# Shaping a minibinder for a Nocardia CBS domain-containing protein

The starting design is a helical minibinder of 83 residues, set against a largely helical surface of its target, a CBS domain-containing protein from Nocardia (possibly a single domain of it). Every structure and outcome here comes from prediction, not measurement.

Target: MTTARDLMRPGAQWISKEQTVTNAARIMAARGLDALVVADENDRMCGIITYRDIVLRCLAANLPPDRTTVGMLCHSGTPRWVDSKADAAEVVETMNTNRVDHLPVVEDRQLIGTIGERDLLPYLDDQQLGAFARAHVSVN

Starting design: SEMKDKIKNPAKQVIEILKPRIGDKIDEVKEIIEETIELFENPDEDYDKKLEELFKKAKKVSPEAVLIVKIILELMKLEKAAS

Predicted complex (target, then binder):
């Protein structure tokens, strides 16, 4: 069985919630990353910021990326995560339910990596891909 | 189309972020973007089926193409709601 640990990007690239969206985008581009883990002032995880957040919640919302902080784009509430032994279907369900495209992967109460939609796509069959399409995007 | 003009700059930025991973498939990705816009602008009773076929076509091109289709649809949905 393919698990979140098998599919994840091991480790994490961190960014302070006080950094600008511009800086987040530069780190993503320079390091080939789709997502960064967001740290609060106590160096604890308070969310994940993705290229999708930047495009949809900053650029498309006409916010200036050089004066918008990563913290302003973080979702409020308790961050959701998946266990390292969760299979691909469980990860997809968690993403759909929480309307997120990346999740922290946790083992023994420790962050061990992140998993995003791109990591899952090669392992989805046609039915799972169809469900993915309908759950995240509807025009009517 | 007006929709294509409205999403042009955000869509271009998505392509630039993902471009190193798209590689030689850029022309196929551009075709898929145009098909995505046409599907959104001309929905009919077969929309869900056509959407599934579009995602299957995109997956055959690359994982990045699937992500791009999803983001373009989300952008168009936001622009339509703002109109």
């Amino acid at each position: 069985m393919t698990t979140a640990r098998d599919l994840m990007r091991p480790g994490a690239q961190w960014i302070s919630k006080e950094q600008t969206v511009t800086n987040a985008a530069r780190i993503m581009a320079a390091r080939g990353l789709d997502a960064l883990v967001v740290a609060d002032e106590n160096d604890r995880m308070c969310g994940i910021i993705t290229y999708r957040d930047i495009v949809l919640r900053c650029l498309a919302a006409n916010l200036p990326p050089d004066r918008t902080t990563v913290g302003m784009l973080c979702h409020s509430g308790t961050p959701r995560w998946v266990d390292s032994k969760a299979d691909a279907a469980e990860v997809v369900e968690t993403m759909n339910t929480n309307r997120v495209d990346h999740l922290p992967v946790v083992e023994d109460r420790q962050l061990i990596g992140t998993i995003g939609e791109r990591d899952l796509l090669p392992y989805l069959d046609d039915q799972q891909l169809g469900a993915f399409a309908r759950a995240h995007v509807s025009v009517n | 189309s007006e929709m294509k003009d409205k999403i042009k700059n955000p869509a271009k930025q998505v392509i630039e972020i993902l471009k190193p991973r798209i590689g030689d498939k850029i022309d196929e990705v551009k075709e898929i973007i145009e098909e995505t816009i046409e599907l959104f602008e001309n929905p009919d009773e077969d929309y869900d089926k056509k959407l599934e076929e579009l995602f299957k076509k995109a997956k055959k091109v690359s994982p990045e193409a699937v992500l791009i289709v999803k983001i373009i649809l989300e952008l168009m949905k936001l622009e339509k709601a703002a109109s």

Binder helix 4 runs through the middle of the site, placing hydrophobic side chains against target Tyr51, Val55, Leu56 and Leu121 and forming salt bridges with target Arg52, Glu117 and Arg118. Helix 3 lies along target Leu129, Phe132 and Ala133, while helix 1 reaches target Leu59 and the loop bearing Gly32 and Asp34. Each trial mutates the running best binder and is compared with it.

## Trial 1: Lys70→Tyr

What happens when Lys70→Tyr puts an aromatic ring in helix 4? The variant ranks lower and is dropped. Lysine forms a salt bridge with target Glu117 and a hydrogen bond with target His136. Tyrosine lacks the charge for that bridge, a plausible cost, but the variant cannot be placed reliably on the target, so its contacts are unknown.

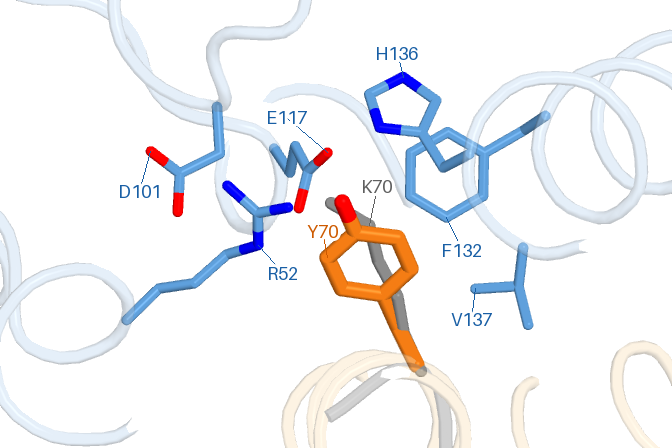
Lys70→Tyr overlaid on the earlier pose, with the old side chain gray, the new one orange, and target residues, including Glu117 and His136, blue. Throughout, dashed lines are the polar contacts of just the one model drawn; the discussion ignores those that don't recur across predictions.

## Trial 2: Leu51→Ala and Glu64→Tyr

How does the design take Leu51→Ala in helix 3 with Glu64→Tyr in helix 4? The pair is predicted to be neutral and is not kept. Position 51 shifts its contact from target Ala133 to Val137. Position 64 trades a salt bridge with target Arg118 for hydrogen bonds to target Asp34 and Arg118, so gains and losses may cancel.

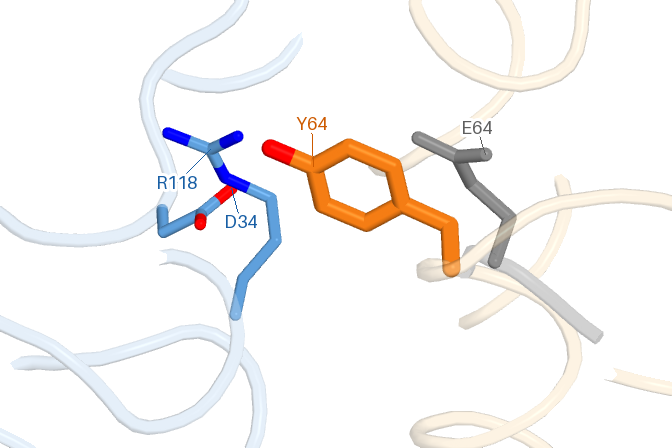
Glu64→Tyr beside target Asp34 and Arg118.

## Trial 3: Phe40→Gln and Glu52→Asp

What about Phe40→Gln in helix 2 and Glu52→Asp in helix 3? They rank about level with the start, which remains the running best. Position 40 gives up only a glancing contact with target Val139. The shorter aspartate no longer rests against target Gly130 but preserves the salt bridge to target Arg134, perhaps the more important interaction.

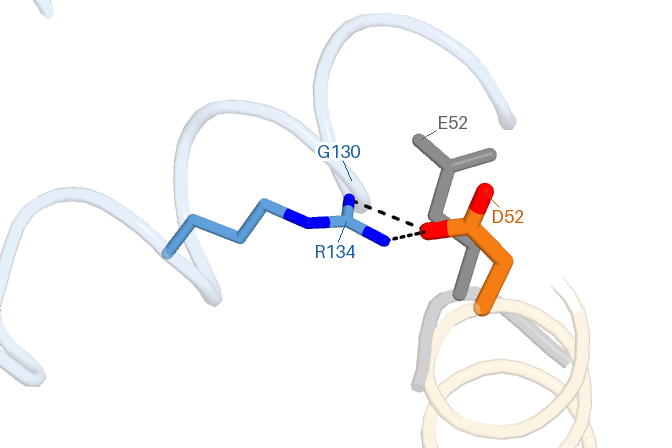
Glu52→Asp with target Gly130 and Arg134.

## Trial 4: Ala82→Lys

Does Ala82→Lys, at the end of helix 4, make a difference? It is computed to be strongly favorable and gives a new running best. Alanine has no consistent partner, and lysine only grazes target Ala60 and Asn62, too little to explain the gain. Farther away, binder Ile17 and Pro20 now meet target Met28 and Gly32, suggesting that helix 1 settles differently.

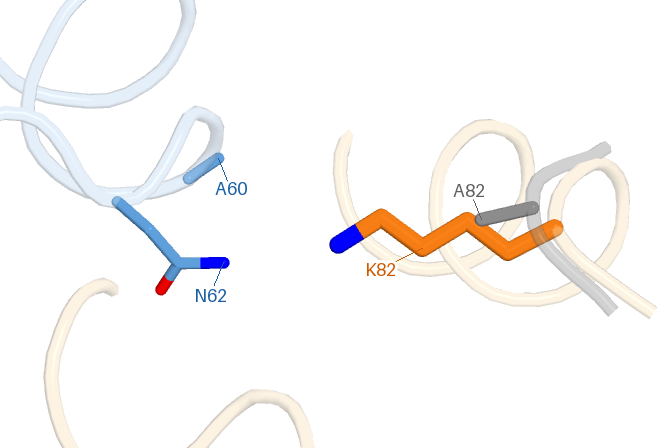
Ala82→Lys near target Ala60 and Asn62.

## Trial 5: Lys59→Arg

What comes of exchanging one positive side chain for another in helix 3, with Lys59→Arg? The ranking hardly moves, so lysine stays. It already donates a hydrogen bond to the backbone of target Leu124. Arginine also bonds to the backbone of target Leu121 and forms a salt bridge with target Asp126, yet these additions bring no evident advantage here.

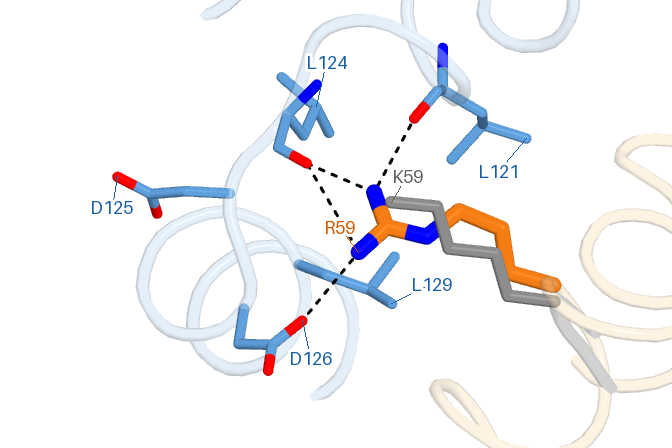
Lys59→Arg among target Leu121, Leu124, Asp126 and Leu129.

## Trial 6: Pro63→Met

How does Pro63→Met fare, early in helix 4? It is predicted to be deleterious, and proline is retained. Methionine lies against target Leu121 and Pro122, whereas proline meets target Arg118. Helix 1 also loses contacts with target Tyr51, Gly32 and Asp34. Proline's rigid ring may help set the angle at which the binder sits.

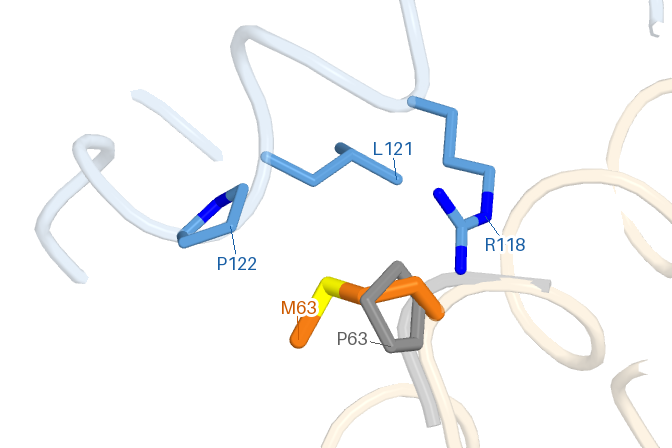
Pro63→Met with target Arg118, Leu121 and Pro122.

## Trial 7: Pro10→Leu and Val14→Ala

What if helix 1 receives both Pro10→Leu and Val14→Ala? The variant ranks higher, and both mutations carry forward. Proline only brushes the target, while leucine reaches the hydrophobic surface of target Leu59 and Ala60. Alanine largely gives up valine's contact with target Val55, and binder Arg21 loses its salt bridge to target Asp34. Redistributing bulk may seat the helix better, though neither mutation can be credited alone.

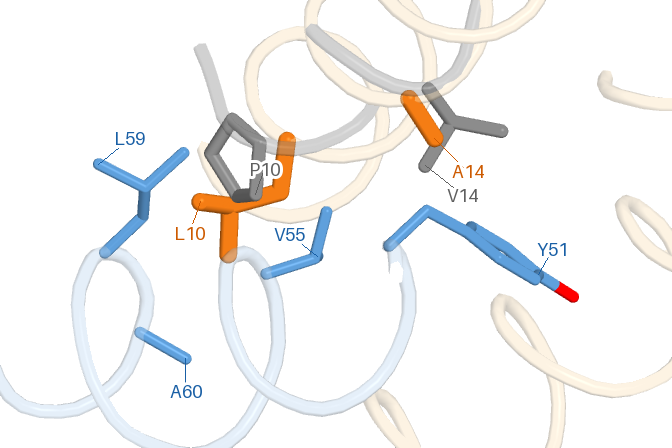
Pro10→Leu and Val14→Ala facing target Tyr51, Val55, Leu59 and Ala60.

## Trial 8: Tyr47→Ile

What follows when Tyr47→Ile removes a ring from helix 3? The mutation is computed to be neutral and is left behind. Tyrosine touches target Val139, while isoleucine finds no lasting partner. That peripheral contact appears dispensable.

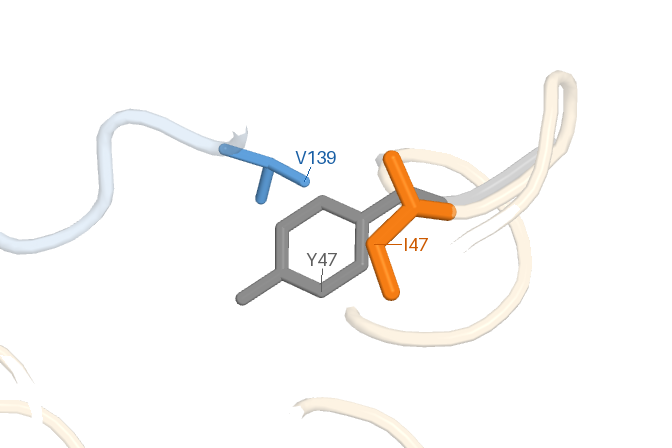
Tyr47→Ile near target Val139.

## Trial 9: Tyr47→Val and Lys70→Arg

Where does Tyr47→Val in helix 3, combined with Lys70→Arg in helix 4, leave the design? It ranks lower, and neither mutation is kept. Valine loses the contact with target Val139. Arginine preserves the bonds to target Glu117 and His136 and adds one to the backbone of target Phe132, so its contacts do not explain the decline. Since losing target Val139 is tolerated in trial 8, the bulkier arginine is a suspect, but it is not tested alone.

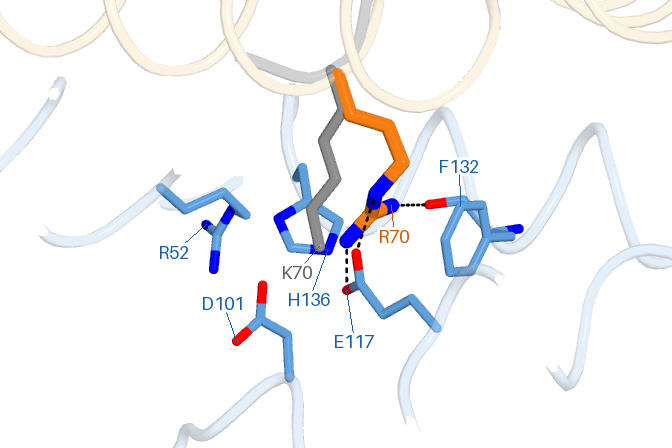
Lys70→Arg with target Glu117, Phe132 and His136.

## Trial 10: Glu52→Thr and Lys82→Phe

What is the effect of removing two charges, through Glu52→Thr in helix 3 and Lys82→Phe in helix 4? The pair is predicted to be strongly deleterious and is discarded. Threonine stays against target Gly130 but cannot form the salt bridge to target Arg134. Phenylalanine loses a faint contact with target Ala60 and replaces the lysine that helps in trial 4. Either change could contribute.

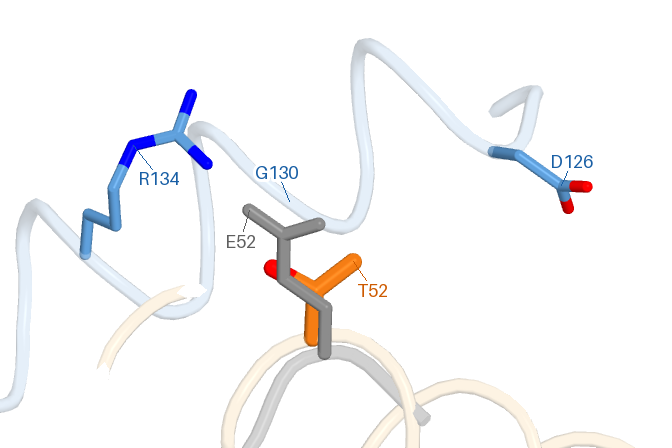
Glu52→Thr beside target Asp126, Gly130 and Arg134.

## Trial 11: Lys59→Arg

How does Lys59→Arg in helix 3 fare on the present running best? This time it is predicted to be beneficial, and it is adopted. Arginine keeps lysine's hydrogen bonds to the backbone of target Leu121 and Leu124, while its broad guanidinium group also pairs with target Asp126. That bridge appears in trial 5 too, so it cannot be the whole explanation. The mutation's value seems to depend on the intervening changes in helix 1.

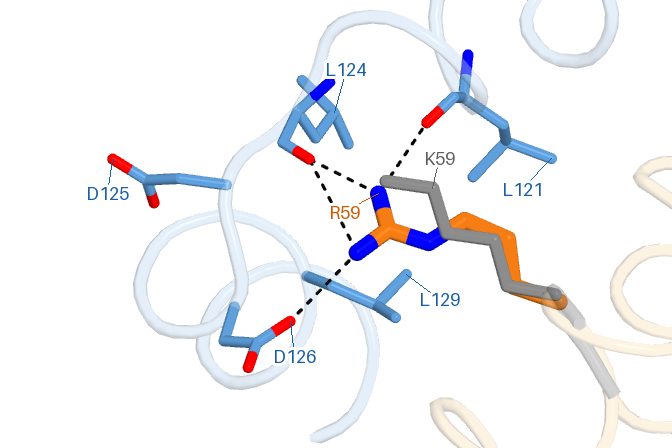
Lys59→Arg with target Leu121, Leu124, Asp126 and Leu129.

## Trial 12: Asp46→Glu

Does lengthening an acidic side chain in a binder loop, by Asp46→Glu, change anything? The variant ranks about the same, and aspartate remains. Neither residue engages the target consistently and the charge is unchanged, which fits the result.

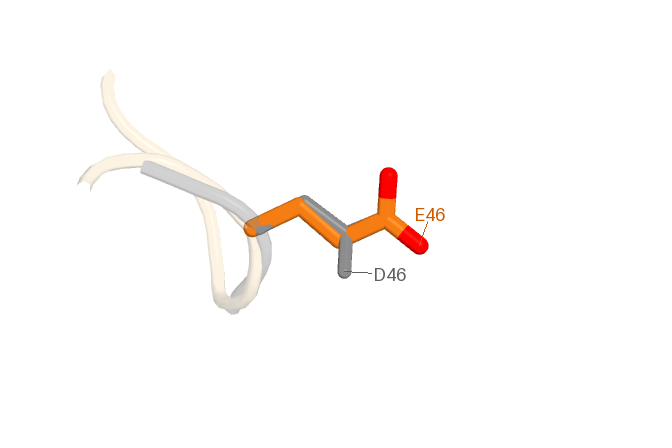
Asp46→Glu, with no target residue near enough to draw.

## Trial 13: Glu64→Asp and Leu67→Met

What do Glu64→Asp and Leu67→Met do together in helix 4? They are computed to be favorable, and both join the running best. Aspartate holds the salt bridge to target Arg118, although it sits near the like-charged target Asp34. Where leucine meets target Tyr51 and Arg118, methionine extends along target Glu117, Arg118 and Leu121. Its flexible chain may follow that surface better, but the two contributions cannot be separated.

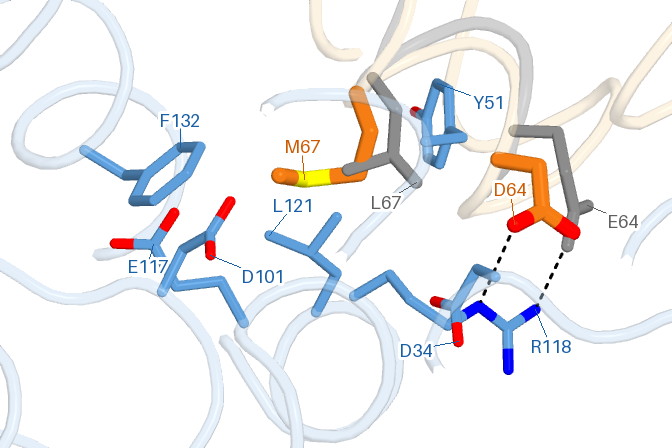
Glu64→Asp and Leu67→Met among target Asp34, Tyr51, Glu117, Arg118 and Leu121.

## Trial 14: Leu18→Gln

What happens when Leu18→Gln makes a helix 1 position polar? The design ranks higher and becomes the running best. Glutamine maintains leucine's contacts with target Asp34 and Tyr51 and adds a hydrogen bond to the backbone of target Leu33. An amide probably suits this polar loop edge better than a hydrocarbon does.

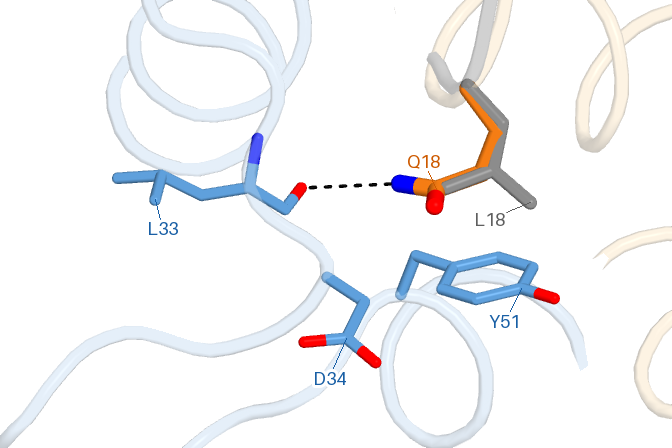
Leu18→Gln beside target Leu33, Asp34 and Tyr51.

## Trial 15: Gln18→Lys and Glu52→Gln

How does the binder respond to Gln18→Lys in helix 1 and Glu52→Gln in helix 3? The combination is computed to be strongly unfavorable and is set aside. Lysine gains a salt bridge with target Asp34 but forfeits the backbone bond to target Leu33. Position 52 exchanges its bridge to target Arg134 for a hydrogen bond to the backbone of target Asp126. As in trial 10, a steep fall accompanies the loss of that bridge, although a second mutation again clouds the cause.

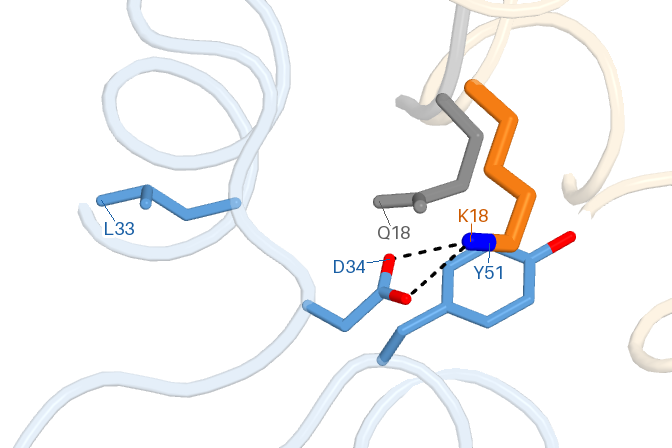
Gln18→Lys beside target Leu33, Asp34 and Tyr51.

## Trial 16: Ile71→Gln and Lys77→Thr

What of Ile71→Gln and Lys77→Thr, both in helix 4? They are predicted to be deleterious, so the running best stands. Glutamine bonds to the backbone of target Arg52 but loses isoleucine's contact with target Tyr51. The short threonine loses lysine's bond to the backbone of target His136 and only skims target Val137 and Val139. The new hydrogen bond apparently does not repay these losses.

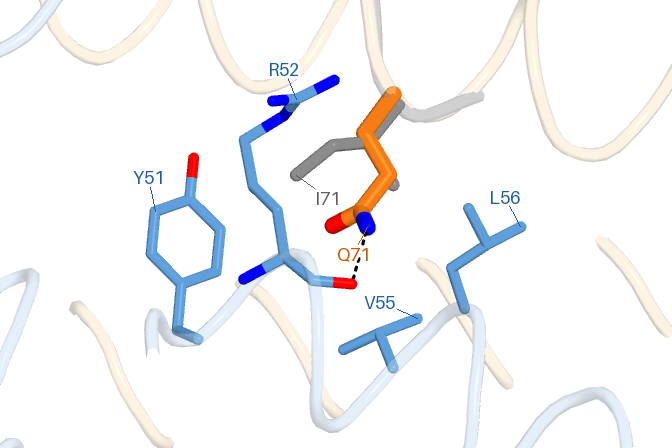
Ile71→Gln with target Tyr51, Arg52, Val55 and Leu56.

## Trial 17: Ile17→Pro and Gln18→Arg

What results from changing two neighbors in helix 1, Ile17→Pro and Gln18→Arg? The variant ranks far lower and is rejected. Isoleucine's contacts with target Ala25, Met28 and Tyr51 disappear, as do glutamine's with target Leu33, Asp34 and Tyr51, and neither replacement finds a stable partner. Binder Leu10 and Gln13 also leave target Leu59. Proline lacks the backbone hydrogen that a helix relies on and may distort this one, though arginine could share the blame.

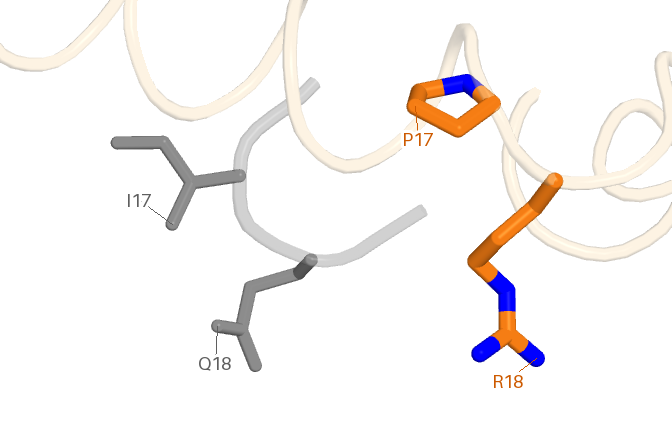
Ile17→Pro and Gln18→Arg, with the old binder overlaid on the new pose and no target residue near enough to draw.

## Trial 18: Val66→Trp

How does a much larger side chain fare in helix 4, with Val66→Trp? It is computed to be unfavorable, and valine stays. Tryptophan retains the contact with target Leu121, reaches target Leu129 and Ala133, and hydrogen-bonds to target Glu117. Meanwhile, binder Leu51 loses target Ala133, and binder Phe55 loses target Leu129 and Phe132. The large ring seems to win its contacts by crowding out helix 3.

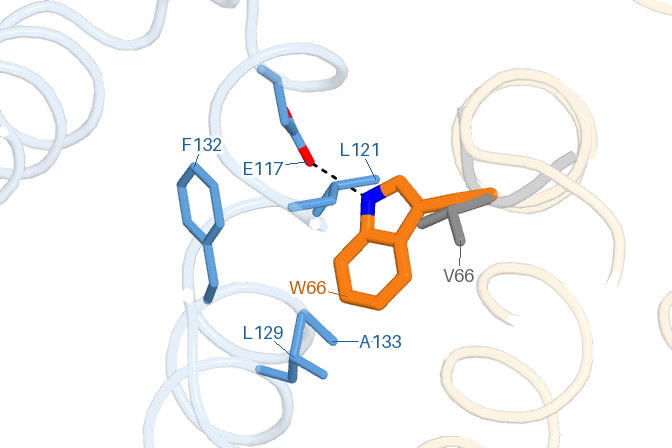
Val66→Trp among target Glu117, Leu121, Leu129, Phe132 and Ala133.

## The final design

The overall best is the design from trial 14, which ranks far higher than the start and has a confidently predicted interface. It carries Pro10→Leu, Val14→Ala, Leu18→Gln, Lys59→Arg, Glu64→Asp, Leu67→Met and Ala82→Lys.

Final design: SEMKDKIKNLAKQAIEIQKPRIGDKIDEVKEIIEETIELFENPDEDYDKKLEELFKKARKVSPDAVMIVKIILELMKLEKAKS

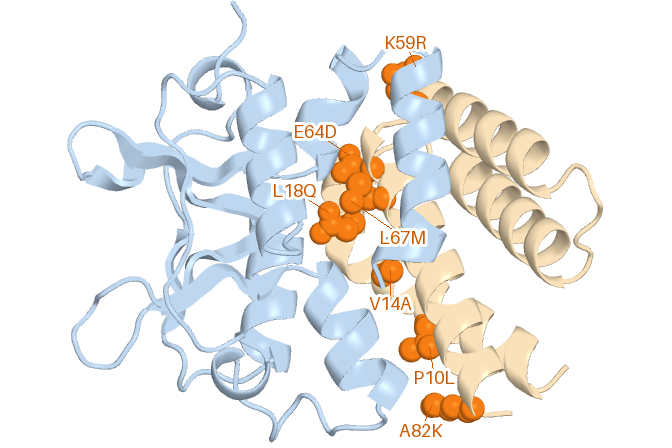
The final complex, with the target pale blue, the binder pale orange, and side chains that differ from the start as orange spheres.

## What this target wants from a binder

The predictions favor hydrophobic contact along three helices, supported by well-placed polar groups. On helix 1, that means Leu10 against target Leu59 and Ala60, together with a small Ala14, a hydrophobic Ile17 by target Met28 and Tyr51, and a neutral amide at 18 for the backbone of target Leu33.

On helix 3, they favor an acid at 52 facing target Arg134 and, with the revised helix 1, arginine at 59 for target Asp126 and the nearby backbone. Binder Phe55, never mutated, covers target Leu129, Phe132 and Ala133.

On helix 4, the preferred arrangement has proline at 63, a compact Val66, and hydrophobic Met67 and Ile71. Binder Asp64, Lys70 and the untested Glu74 complement target Arg118, Glu117 and Arg52, respectively, while binder Lys77 reaches the backbone of target His136. Lysine at 82 is strongly favored despite scant direct contact.

The predictions argue against large aromatics at 66 or 70 and methionine at 63. Less certainly, because the mutations come in pairs, they also discourage proline at 17, a positive charge at 18, a polar residue at 71 and the loss of the acid at 52. Above all, they caution against gaining a new contact by disturbing those already in place.